Mutating a minibinder against a Lactobacillus FeS cluster biogenesis domain-containing protein

The binder covered a surface made mostly of loops on an FeS cluster biogenesis domain-containing protein from Lactobacillus. That surface mixed hydrophobic side chains with exposed backbone and several acidic residues.

Target sequence: MSNSESVKMNVKAGAADKIKKSVKDGQVVLLSLNDGSNKYSNIAGSCAAGTRFQFVVLDQQDPDFSLRVENNAGLDLYTSPAEMQYLGNDLVVDEKNAAISLADDSGVIDAAMTVSENN

Starting minibinder, 73 residues: DETREFLLNNPELLDALVRAFVFLRDNGEEVTEIARRSSSEDIQMYFAGFFDVYRMLRRFFKEHGLDQFIIQN

This is the structural model for those sequences.
Amino acid sequence: MSNSESVKMNVKAGAADKIKKSVKDGQVVLLSLNDGSNKYSNIAGSCAAGTRFQFVVLDQQDPDFSLRVENNAGLDLYTSPAEMQYLGNDLVVDEKNAAISLADDSGVIDAAMTVSENN
Amino acid sequence: DETREFLLNNPELLDALVRAFVFLRDNGEEVTEIARRSSSEDIQMYFAGFFDVYRMLRRFFKEHGLDQFIIQN
């Protein structure tokens, strides 16, 4: 057991299948804010209404997203301190009505996440 | 943090905001969905944004170090 806390995410099977359709071998995935605050955002901050999130698929890790997210879906998944400000414990990613949702121990965070493939 | 200290010194307001958060967490997505399907323009105008309000209030608690008050047990 590591001496440091790690970020953990439970990815339900339906969500895992949808995310993996966009991820090739060797690619990394970021859990990234999608609220206008970073270079991956595709929503203006005025349109985000709180916090929105997305998965960003990259050929190489972005060093600004250095926090490993342990998960049961086999994803090479990372996030950053900026995202951690809005993420609690017990992260769950699920699929509902063809939408990918993210929740933590305070409730739903984003009910309709996207997977960005062209980064 | 002036906002955090103000709320900690005014617990009746803090409690009201936590109750509002809990209601929005439990009902906001459903209220929004029902409102969006309504034929009433007023129902849409006033209630389709409830999930947005939930996310903004959640962000408020997180930004001001008040997340301990919104964790489910």

All structures and binding effects described here were computed, and none was measured. Initially, the binder's third helix lay across target A49 to R52, Y86, V108 and I109, while its C-terminal end met target D105 and S106. Each mutant was made from, and compared with, the current lead, meaning the best design up to that point. Residues belong to the binder unless labelled as the target's.

1. D52→N/I70→L against the starting design: the predicted advantage went to the start. D52 had rested on target A49, and I70 on target S106. The mutant could not be placed reliably on the target, so neither conservative change could be singled out.

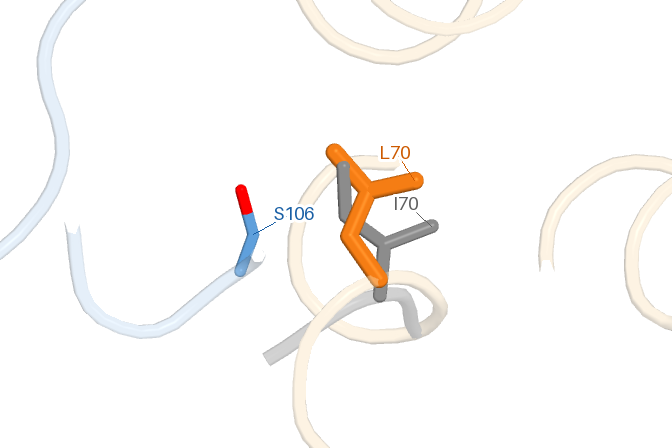
I70→L beside target S106, with the old side chain gray, the new one orange and the target's residues blue. These views use one predicted model apiece and draw its polar contacts as dashes; the text follows the consensus of the predictions, so the two can differ.

2. With R55→M/E63→K in place, the target was predicted to be engaged about as well as before, and the start remained the lead. R55 had hydrogen-bonded to the target A49 backbone but sat near the like charge of target R52. In a shifted pose, M55 nestled against target T51, Y86 and I109, while K63 lost the hydrogen bond E63 had made to target Y86. A gain and a loss may have cancelled.

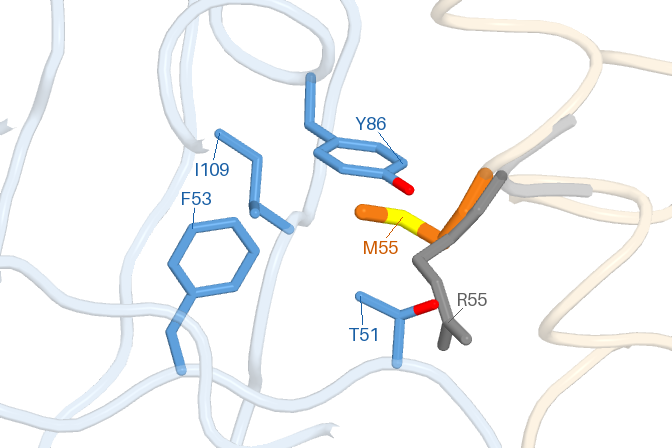
R55→M with target T51, F53, Y86 and I109, the old binder overlaid on the new pose.

3. The computed verdict on G28→L/F51→M/R59→K was beneficial, and this mutant became the current lead. G28 had made no lasting contact, whereas L28 reached from helix 2 to target V108 and I109, natural partners for leucine. The pose shifted, and position 51 moved from target V108 and A111 to target T51. K59 gave up the arginine's salt bridge to target D35, stayed against target Y86 and hydrogen-bonded to target Q85. The credit could not be divided among the three.

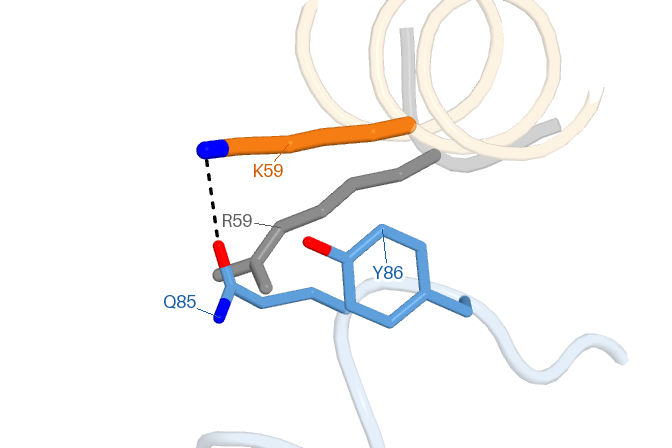
R59→K with target Q85 and Y86, the old binder overlaid on the new pose.

4. Checked in silico, D52→S/Y54→N/R58→P looked like a severe downgrade. D52 had only grazed the target, but Y54 had hydrogen-bonded to the target V108 backbone, and R58 had held both the target Y86 backbone and target D104. No dependable pose emerged. Proline lacks the backbone NH that a helix relies on, making it a likely but unisolated cause.

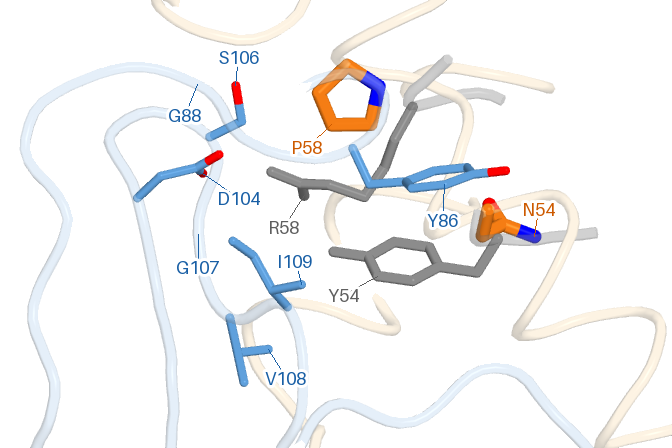
R58→P and Y54→N overlaid on the earlier pose, near target Y86, D104, V108 and I109.

5. When K59→Y was introduced into the current lead, predicted binding declined. Lysine had hydrogen-bonded to target Q85 while lying against target Y86. Tyrosine's large, rigid ring may have fitted poorly there, although there was no trustworthy pose to confirm this.

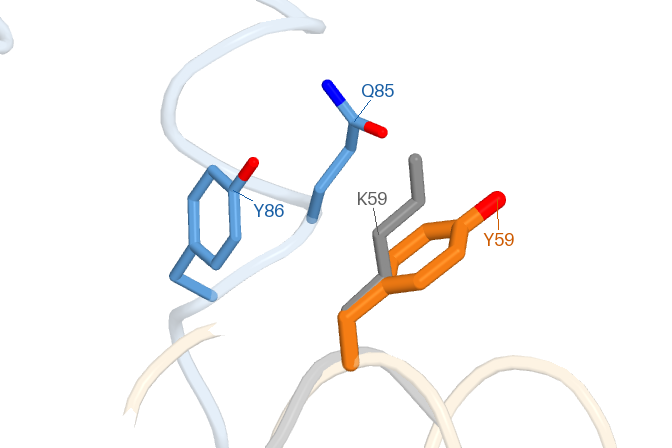
K59→Y overlaid on the earlier pose, beside target Q85 and Y86.

6. Relative to the current lead, K59→G made the modelled interaction weaker. The binder's placement was again uncertain. Glycine has no side chain to offer target Q85 or Y86 and tends to loosen helices, and either effect could explain the loss.

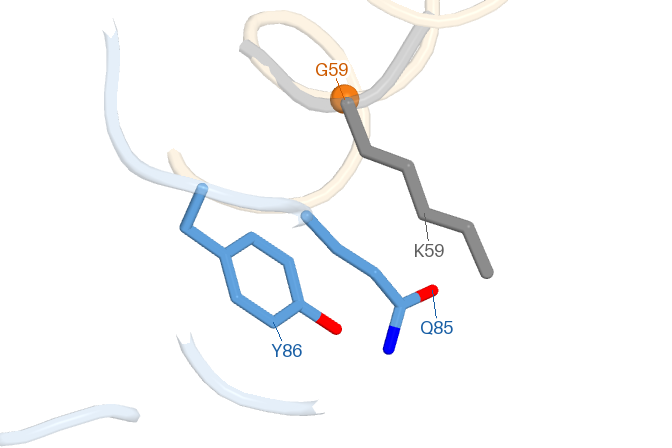
K59→G overlaid on the earlier pose, beside target Q85 and Y86.

7. L28→M/A48→I against the current lead was a predicted tie, and neither mutation was kept. M28 retained leucine's contact with target V108 but not with target I109. I48 lost alanine's contact with target A49 and only brushed target R52. Both sites seemed to tolerate some variation in hydrophobic shape.

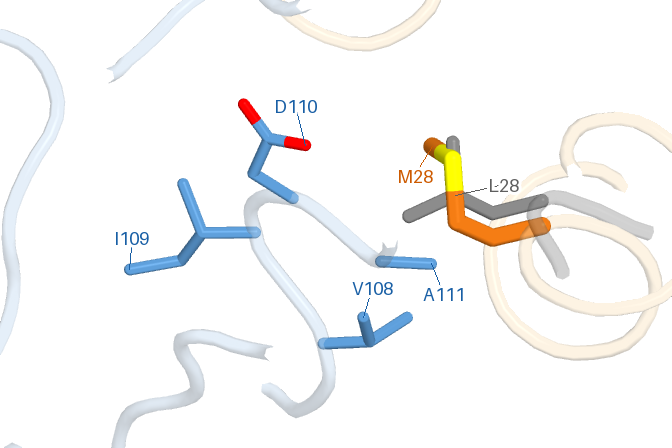
L28→M with target V108, I109, D110 and A111.

8. With R55→M alone, the target was predicted to be engaged far better, and the mutation was carried forward. In the current lead, R55 had formed a salt bridge with target D35 and a hydrogen bond with target Y86. Methionine surrendered both and settled among target T51, F53, Y86 and I109, while D52 gained hydrogen bonds to target T51. This largely nonpolar pocket probably suited a flexible hydrophobic chain better than a charge, which is costly to remove from water. In mutant 2, E63→K or the different background may have masked the benefit.

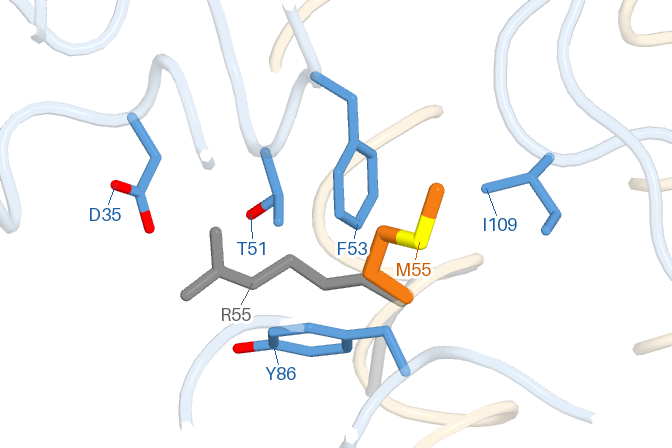
R55→M with target D35, T51, F53, Y86 and I109.

9. R36→E/A48→I/Y54→Q was computed to be detrimental. E36 nearly lost the arginine's contact with target A112, and position 48 slid from target A48 and A49 to target A49 and G50. Q54 hydrogen-bonded to the target backbone at I109 instead of V108, and R58 lost its bond to the target Y86 backbone. Since A48→I had been tolerated in mutant 7, the other two were likelier causes.

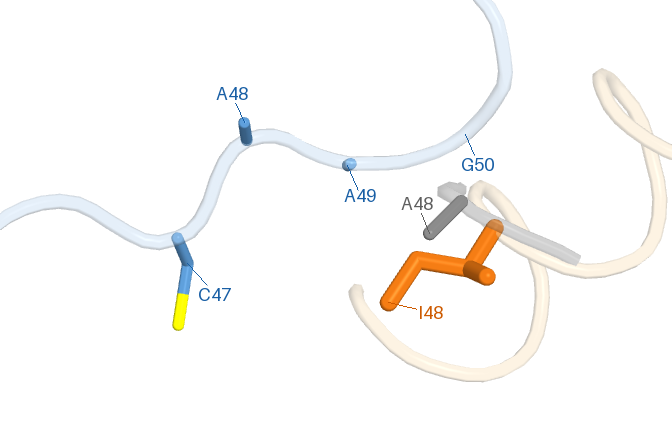
Binder A48→I with target C47, A48, A49 and G50.

10. In silico, K59→H/D67→R looked like an upgrade, and both mutations joined the lead. H59 preserved lysine's contacts with target Q85 and Y86. D67 had lacked a stable partner, whereas R67 formed salt bridges with target D104 and D105. Reversing a negative charge near this acidic loop was the more plausible source of the gain, though it was not tested alone.

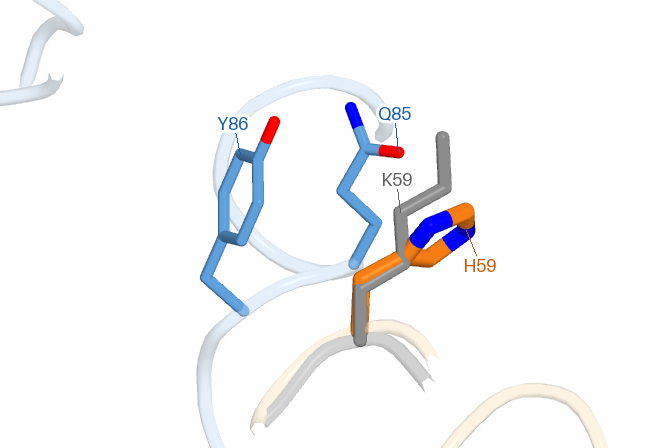
K59→H with target Q85 and Y86.

11. When E29→D/M51→Q/R58→S entered the current lead, predicted binding fell. D29 gained a salt bridge to target K96, and Q51 added hydrogen bonds to the target backbone at T51 and I109. S58 still bonded to the target Y86 backbone but lost arginine's hold on target D104, S106 and I109. The new polar contacts may not have repaid that loss.

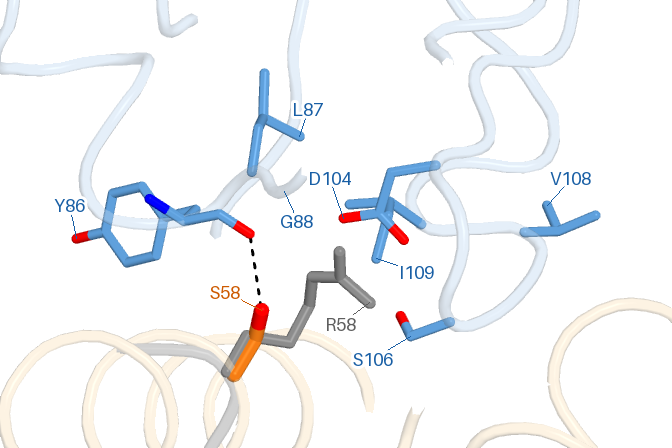
R58→S with target Y86, D104, S106 and I109.

12. Compared with the current lead, D52→T/K62→D made the modelled interaction far weaker. T52 lost the aspartate's hydrogen bonds to target T51. K62 had hydrogen-bonded to the target backbone at M84 and L87, whereas D62 scarcely reached target Q85. Backbone carbonyls favor a positive hydrogen-bond donor, a role that a short, negative aspartate cannot fill.

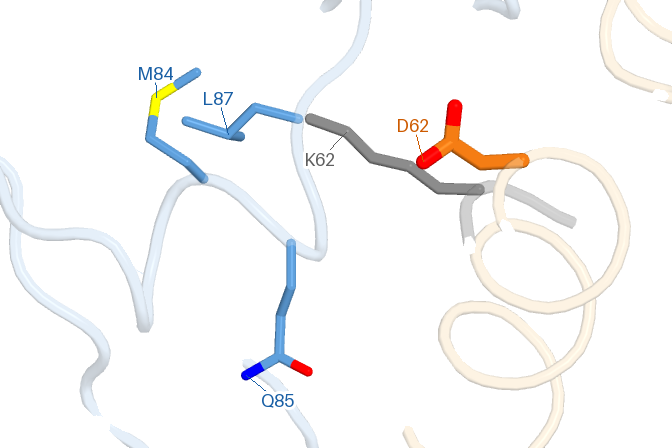
K62→D with target M84, Q85 and L87.

13. F21→Q/M55→I/H59→S against the current lead: a large predicted advantage to the lead. F21 had leaned on target S106, M55 had filled the nonpolar pocket, and H59 had met target Q85 and Y86. Isoleucine branches near the backbone and may not have reached as methionine did, but the mutant gave no reliable pose to inspect.

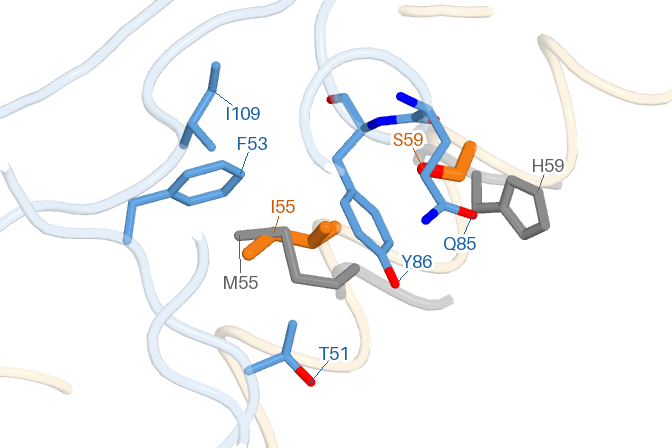
M55→I and H59→S overlaid on the earlier pose, with target T51, F53, Q85, Y86 and I109.

14. With D52→T/H59→S, predicted engagement roughly matched the current lead, which was retained. T52 again lost the bonds to target T51, while S59 kept a hydrogen bond to target Q85 and contact with target Y86. This tolerance pointed to K62→D as the main problem in mutant 12, and to F21→Q, M55→I or both in mutant 13.

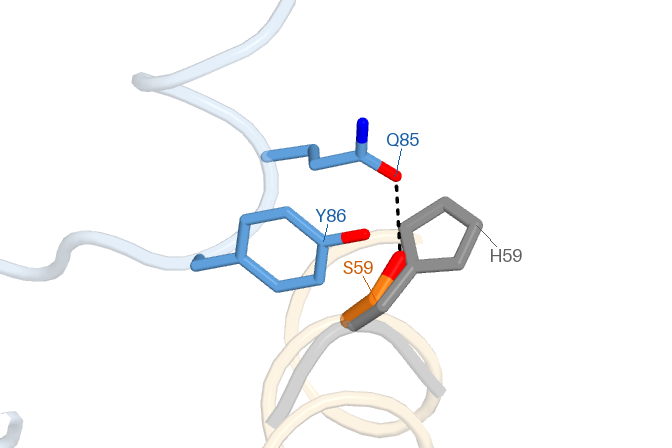
H59→S with target Q85 and Y86.

15. The computed verdict on R25→V/R58→P/R67→P was strongly detrimental. R25 had hydrogen-bonded to the target S106 backbone, R58 had paired with target D104, and R67 with target D104 and D105. No convincing pose was found. Removing these arginines and putting prolines into two helices could have harmed both interface and fold.

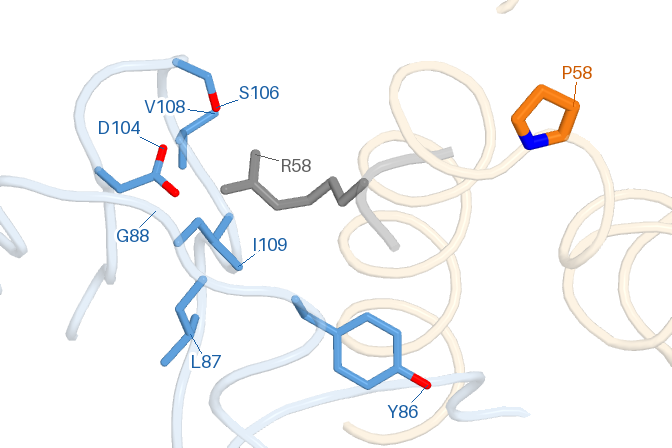
R58→P overlaid on the earlier pose, near target Y86, D104, S106 and I109.

16. Evaluated in silico, R25→S/D52→Q/R67→Y looked like a downgrade. S25 lost the bond to the target S106 backbone, and Q52 bonded to the side chain of target T51 but no longer to its backbone. Y67 replaced the salt bridges to target D104 and D105 with hydrogen bonds and added packing. Losing positive charge near the acidic loop may have outweighed those additions.

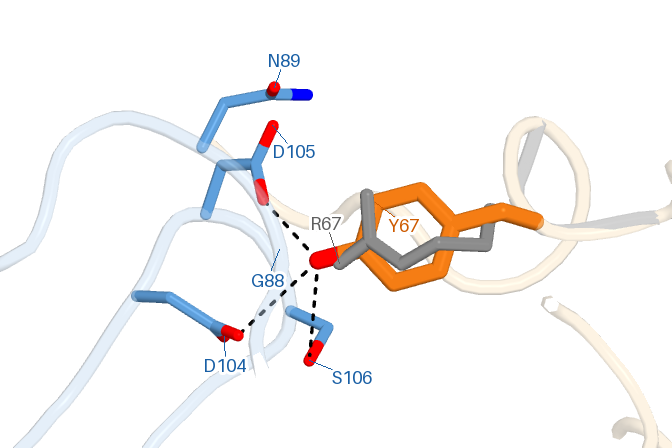
R67→Y with target G88, N89, D104, D105 and S106.

The best design overall was mutant 10. It carried G28→L/F51→M/R55→M/R59→H/D67→R relative to the start and was predicted to bind far better, with a confidently modelled interface.

Final sequence: DETREFLLNNPELLDALVRAFVFLRDNLEEVTEIARRSSSEDIQMYFAGFMDVYMMLRHFFKEHGLRQFIIQN

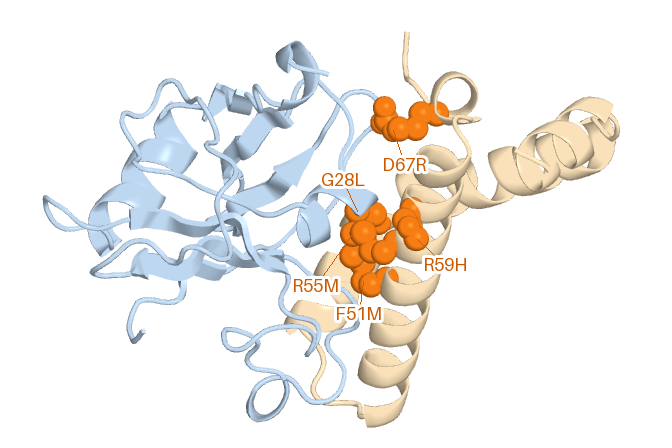
The final complex, with the target pale blue, the binder pale orange and side chains that differ from the start as orange spheres.

The predictions most clearly favored a flexible hydrophobic side chain, methionine, at binder position 55, among target T51, F53, Y86 and I109. On the less direct evidence of combined mutations, they also favored leucine or methionine at 28 against target V108, and Y54 along the neighboring target backbone. Around this core they favored long, positive side chains: R58 and R67 at the target's acidic loop, R25 at the target S106 backbone, and K62 at the backbone of target M84 and L87. Position 59 accommodated lysine, histidine or serine, each bonding to target Q85. The predictions argued against arginine in the nonpolar pocket, aspartate at 62, tyrosine or glycine at 59, and proline in the interface helices.